Side-Chain Swaps in a Minibinder for a Clostridial NUDIX Hydrolase

The target is a NUDIX hydrolase from Clostridia, possibly a single domain of the protein, and the starting design is a minibinder of 76 residues. All structures and outcomes below come from computation and remain unconfirmed by experiment.

Target sequence: MQEKILVIPRTALGKKRFFQGFLRDENAAFLKHILNESFFTGRDQAEYDRRYKQLINYIVVRHRDRIFIYQRIKETKEKRLLNKYSFGLGGHINPAPLNDFRELINFNFKRELREEIFFKGHYSYRYLGLLNDENTDVGRYHIGIVFFVSCSSQLITVREKNKLSGGLIPAERLDFYRPLLETWSALLLPEITCLLKQ

Starting design: MELRKTKTFELDGGRILEIVLFKEDDGLLVRVELDPDDSFANVMWVFFPKDEFDEDGEVEAEFELDGYEFDQTFKL

Computed backbone of the complex, before any changes:
């Protein structure tokens, strides 16, 4: 049984002007458009087909003025990510018995969050915008749907401590991590810095 | 996830606040939306695990969405 994932054709981003980096998407009109073009396909097919982009939930977690950042300390899937830092938890969107795209994305968001971290208390989240990186081969196969999560408690830990090292850092320290960030986190850094100051 | 309740409020300026409650096995999921439609614009989700509720089965929460601030009490 092959894993099914949500994808879009690259042409859903437009034919002449692809955005690069983070798109704020204030009224969610762009997300609505690309979701209308989306469909499920086999993961193995999508990984090798430049005609499509895989939609990825990209989940940024904060507590007050601090952001959750993690480092891959053991190779598991992506050798090039070893020792890189990220403040985004990424996951594919798989099918569920739901007809509403908001419910489908929310279901996959919650699953990804629960698989990657443990935290106490309540949390809130909202959509911020989209991430695209046309400057790398890996980036050309993916598009990120960015969610910003606010946790009520500072008790936030990685679930697989033998593979990841993570914790909260204050906003003023994020610039020290800039050269060490994986690509999507680096592209998103200015927006996150701005949001943490509010 | 099971739809439990929908509340709707009219705000200053004619905007509509919608609060939808979903029952889950381990808590309460709340969707807060201004001028609801089928998009992700002006929507925020809040999840309250069961241990956040007091002895009366209630939790108080403060929300801010697009410059509007409001308080709500939810019952498990």

The binder lays its fourth strand alongside a target strand, with its W45 and F47 making backbone hydrogen bonds to the target's Y125 and Y123. Just before this strand, a binder loop sets F40 among the target's L31, R102, I105, Y127 and F147. Just after it, the binder's P49 and E52 meet the target's G121 and H122. Acidic binder residues form salt bridges with the target's helices: E24 with K110 and R114, D26 with R114, E33 with R102, and D38 with K32.

Each variant carries one swap in the binder and is compared with the baseline, the best design up to that point.

1. The V43L variant's affinity for the target is estimated to be higher than that of the starting design. On the binder's fourth strand, valine only grazes the target's Y125 and R126, whereas leucine packs against the target's R102. An arginine has a hydrocarbon stem beneath its charged tip, and the extra reach of leucine probably lets it use that surface. V43L joins the baseline.

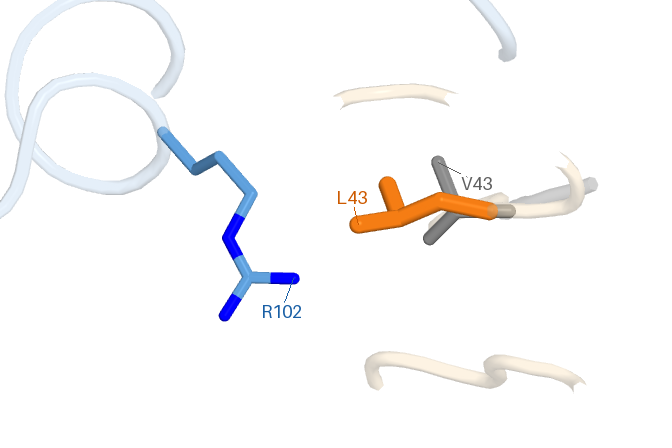
The V43L swap beside the target's R102, with the old side chain in gray, the new one in orange and target residues in blue. Dashes in these pictures mark polar contacts in a single prediction; the discussion ignores those that don't recur across predictions.

2. For I16T, predicted affinity stays about level. The position lies on the binder's second strand, and neither isoleucine nor the smaller, more polar threonine keeps steady contact with the target. Elsewhere the binder's F40 gains contact with the target's L35, and its W45 with the target's R102, to no evident benefit. The baseline keeps I16.

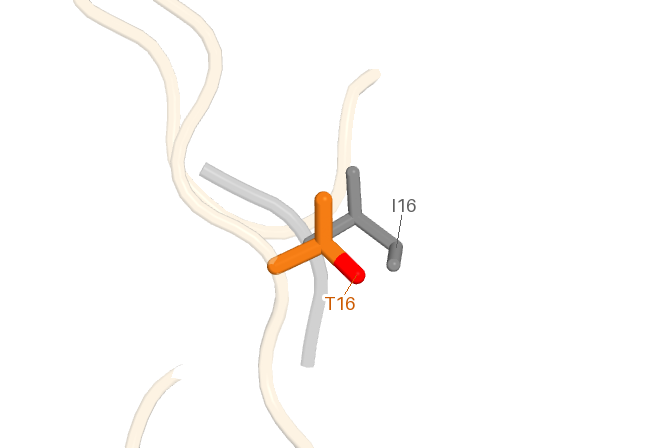
The I16T swap, with no target residue near enough to be drawn.

3. With S39T, modelled binding holds roughly steady. In the binder's loop, serine only brushes the target's K32 and R102, while threonine rests against K32. The swap keeps a neutral hydroxyl and adds a methyl group, apparently too little new surface to matter. Serine stays.

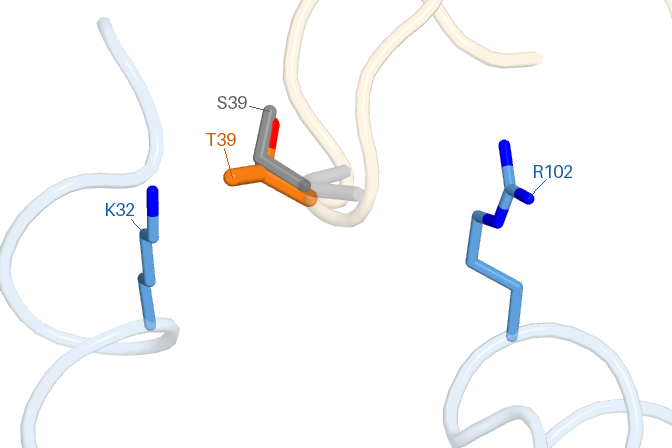
The S39T swap with the target's K32 and R102.

4. Relative to the baseline, P49Y is predicted to make a far poorer binder. Proline, at the end of the binder's fourth strand, fits against the target's G121 and H122. Tyrosine retains only the G121 contact, although the binder's E52 gains a hydrogen bond to the H122 backbone. Proline's compact ring restrains the main chain, and a large, mobile aromatic group may reproduce neither that restraint nor the close fit. The swap is dropped.

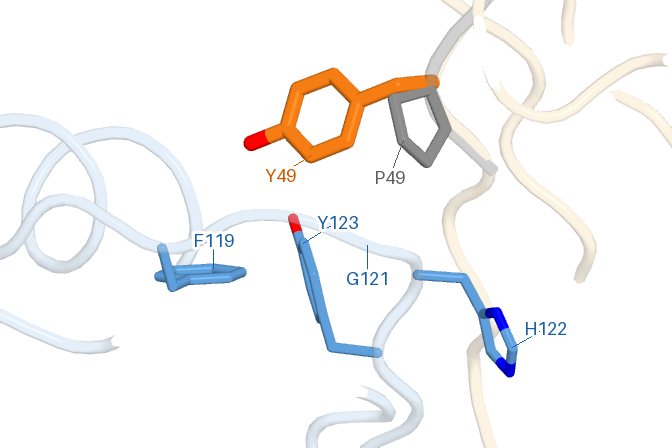
The P49Y swap with the target's F119, G121, H122 and Y123.

5. The estimated affinity of the A41T variant is much lower than the baseline's. Alanine, in the binder's loop, lies against the target's N27. Threonine preserves this contact and adds a hydrogen bond to the N27 backbone, but the binder's L43 loses its packing on the target's R102. Threonine branches at the beta carbon, right beside the main chain, and may distort the loop at a cost the new bond cannot repay. Alanine is retained.

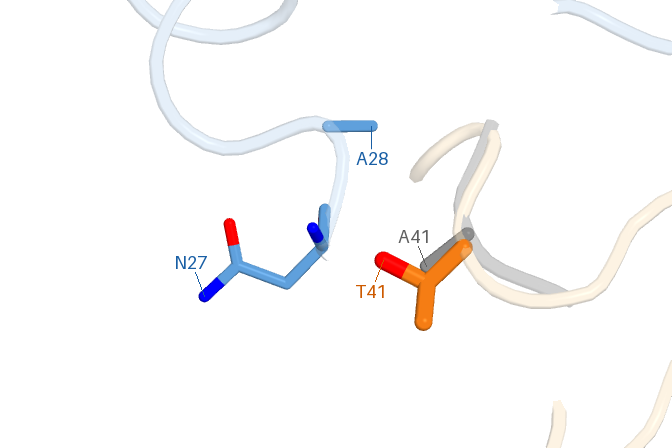
The A41T swap with the target's N27 and A28.

6. For A41V, predicted affinity falls sharply. Valine also lies against the target's N27, but the surrounding loop contacts change. The binder's D37 loses its backbone hydrogen bond to the target's R102, and the binder's F40 leaves the target's Y127 and F147 while picking up L35. Valine resembles threonine in shape but has no hydroxyl, which suggests that beta branching, more than polarity, is the shared problem. The baseline is unchanged.

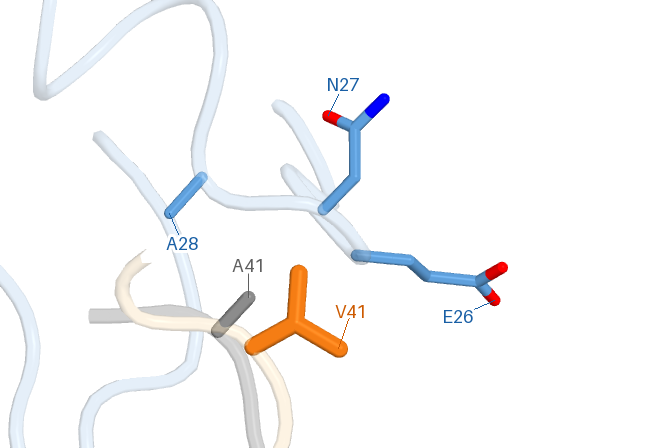
The A41V swap with the target's E26, N27 and A28.

7. With E33L, modelled binding worsens greatly. Glutamate, on the binder's third strand, forms a salt bridge with the target's R102, which leucine hardly reaches. The binder's F40 also loses contact with the target's F147. The likely cost is an arginine left in the interface without its countercharge, close to the binder's own positive R31. Glutamate stays.

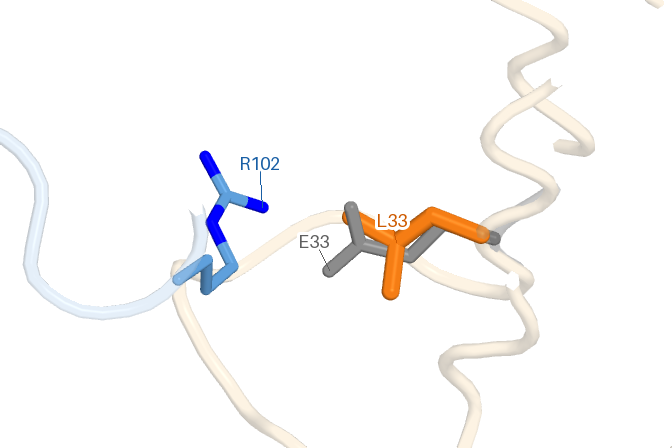
The E33L swap beside the target's R102.

8. Compared with the baseline, F40T is expected to make a poorer binder. Phenylalanine extends from the binder's loop into the largely hydrophobic patch formed by the target's L31, R102, I105, Y127 and F147. Threonine gives up this patch and merely skims the target's N27. The binder's D37 and L43 also lose their respective backbone hydrogen bond and packing with R102. The ring thus appears both to bury nonpolar surface and to position its neighbours, and F40 is kept.

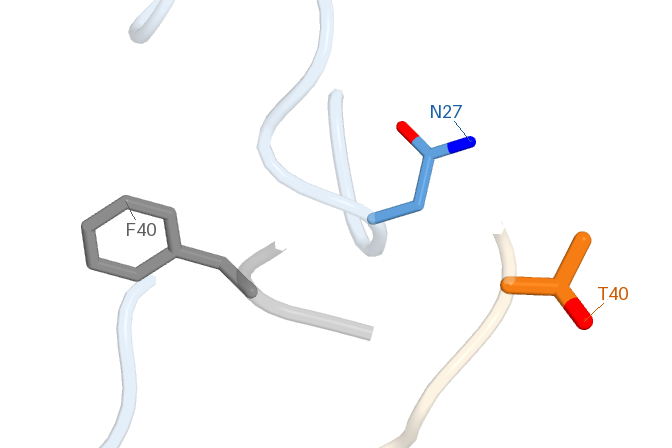
The F40T swap near the target's N27, with the old binder laid onto the new pose.

9. The S39D variant is estimated to have lower affinity than the baseline. Where the loop serine makes only glancing contact with the target's K32 and R102, aspartate packs against K32 without forming a salt bridge. The binder's W45 gains contact with R102, and its F40 loses the target's F147. Since neutral threonine is tolerated here, a further negative charge after the binder's D37 and D38 may unsettle the loop. The swap is not carried forward.

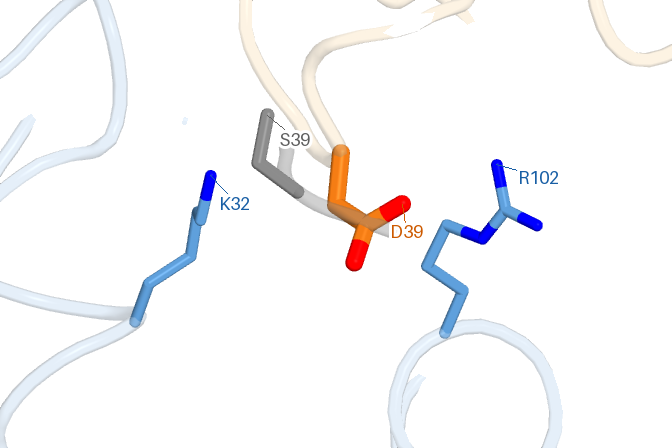
The S39D swap with the target's K32 and R102.

10. For E52K, predicted affinity drops steeply. Glutamate, in the loop after the binder's fourth strand, lies against the target's G121 and H122 and hydrogen-bonds to H122. Lysine scarcely meets either residue. The swap removes contacts and reverses a charge at once, so this variant alone cannot separate the two effects, though a long positive side chain may be ill suited to this spot. The baseline keeps E52.

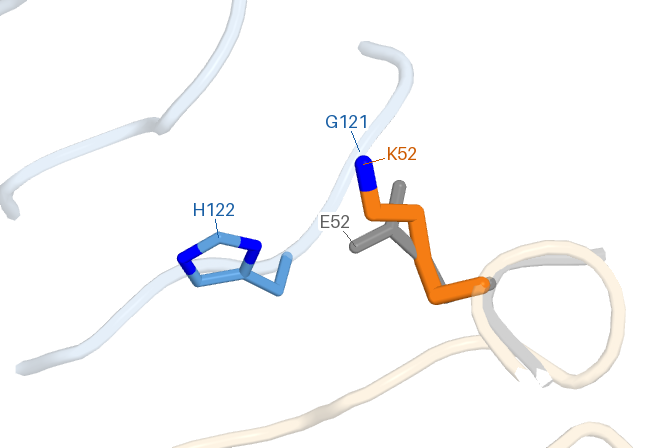
The E52K swap with the target's G121 and H122.

11. With L29M, modelled binding improves. Leucine, on the binder's third strand, makes only slight contact with the target's N106, while the longer, unbranched methionine settles against the target's K110. The binder's R4 also gains a salt bridge with the target's E103, its F22 packs against E103, and its F40 reaches the target's L35. Flexible methionine probably fits along the lysine's hydrocarbon stem and helps the sheet seat against the helical surface. The baseline now carries V43L and L29M.

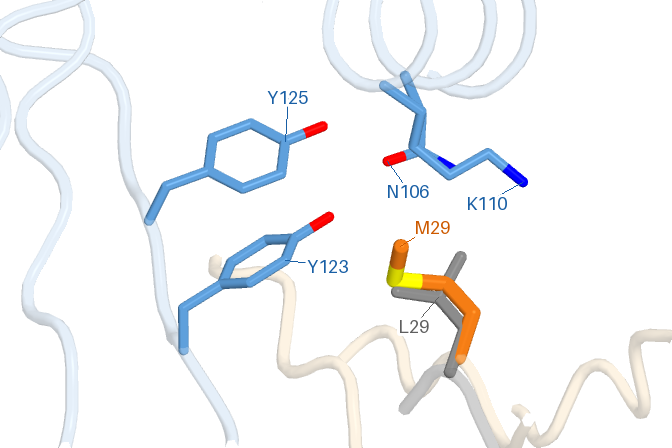
The L29M swap with the target's N106, K110, Y123 and Y125.

12. Against this new baseline, L43A is predicted to make a much poorer binder. Shortening this fourth-strand side chain removes its packing on the target's R102 and leaves only a faint contact with the target's R126. The binder's M29 gains contact with the target's N106, which does not compensate. Taken with the valine comparison, this suggests that position 43 needs enough nonpolar reach to meet R102. Leucine stays.

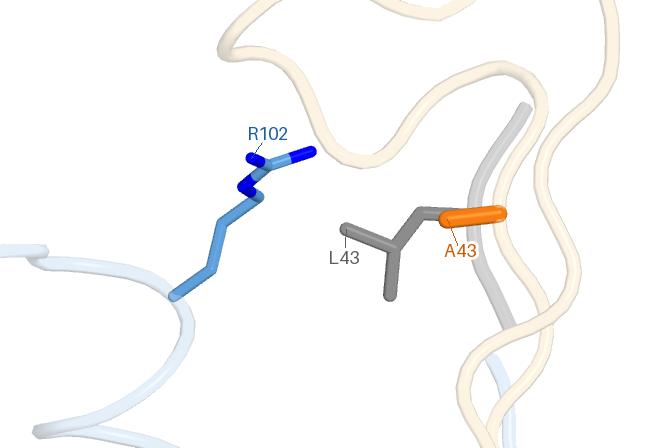
The L43A swap beside the target's R102.

13. The E52S variant's estimated affinity is close to the baseline's. In this baseline the loop glutamate rests on the target's G121 and H122 and hydrogen-bonds to H122, including its backbone. Serine makes no lasting target contact. These interactions therefore seem dispensable, and the penalty for E52K more likely arises from lysine's charge or length than from losing them. With no gain, the baseline keeps glutamate.

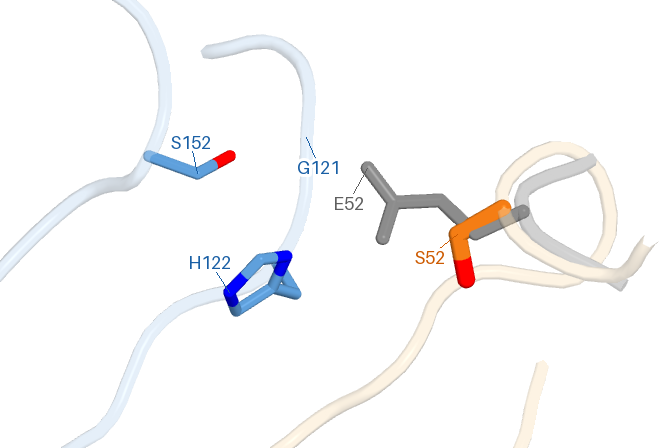
The E52S swap with the target's G121, H122 and S152.

14. For E24R, predicted affinity is far lower. Glutamate, on the binder's second strand, forms a salt bridge with the target's K110. Arginine instead brings a positive charge close to the target's K110 and R114, and the salt bridge between the binder's D26 and R114 also disappears. Replacing attraction with repulsion at this basic patch is the probable cause. The swap is dropped.

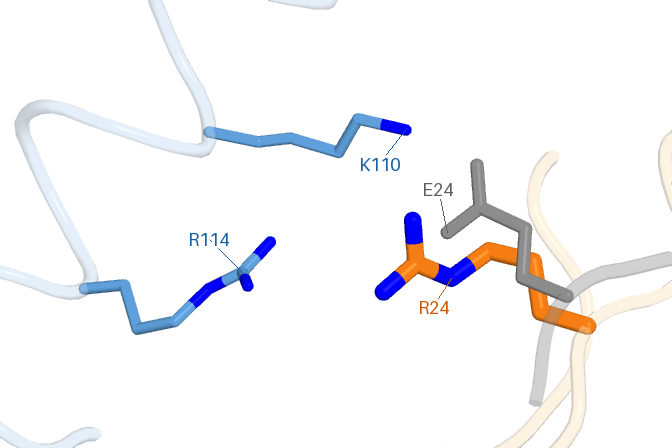
The E24R swap with the target's K110 and R114.

15. With A41R, modelled binding is about the same. Like alanine, arginine at this loop position lies against the target's N27. It is much larger than threonine or valine but unbranched at the beta carbon, so its tolerance supports the inference that crowding near the main chain matters more than overall size. The baseline keeps alanine.

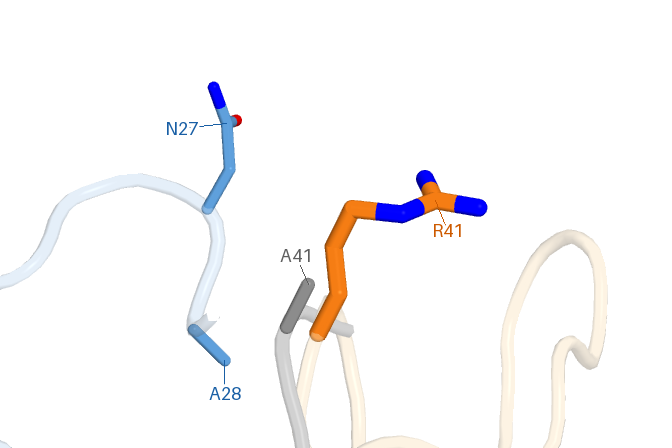
The A41R swap with the target's N27 and A28.

The best design overall is variant 11, which combines V43L and L29M. It is predicted to bind far better than the starting design, and its interface is modelled with confidence.

Final design: MELRKTKTFELDGGRILEIVLFKEDDGLMVRVELDPDDSFANLMWVFFPKDEFDEDGEVEAEFELDGYEFDQTFKL

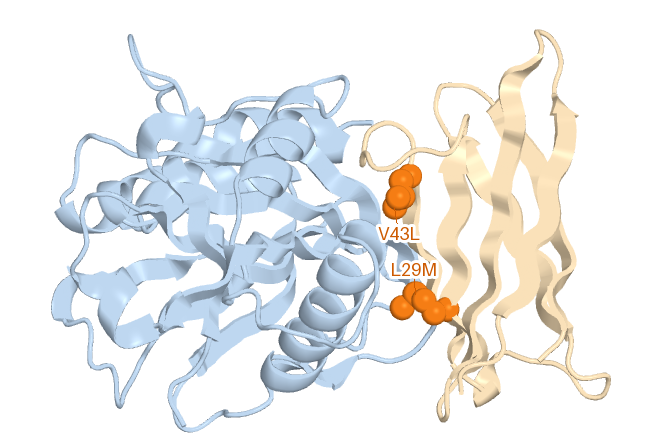
The whole final complex, with the target in pale blue, the binder in pale orange and the side chains that differ from the start as orange spheres.

For this target, the predictions favor nonpolar side chains that reach the stems of its basic residues: leucine at binder position 43 against the target's R102, and methionine at 29 against its K110. They also favor a large hydrophobic group, here the binder's F40, in the patch around the target's L31, I105, Y127 and F147. The binder's W45 and F47 pair with the target's strand in both the starting and final models, although no swap tests them, and the compact P49 is preferred to tyrosine at the end of that pairing.

The predictions further favor acidic partners for the target's positive charges, with the binder's E33 facing R102 and its E24 facing K110. Binder position 39 accepts a small neutral residue, 41 accepts alanine or arginine, 52 accepts glutamate or serine, and 16 accepts isoleucine or threonine. The changes to avoid are short side chains at 40 or 43, beta branching at 41, aspartate at 39, loss of the acid at 33, and a positive side chain at 24 or 52.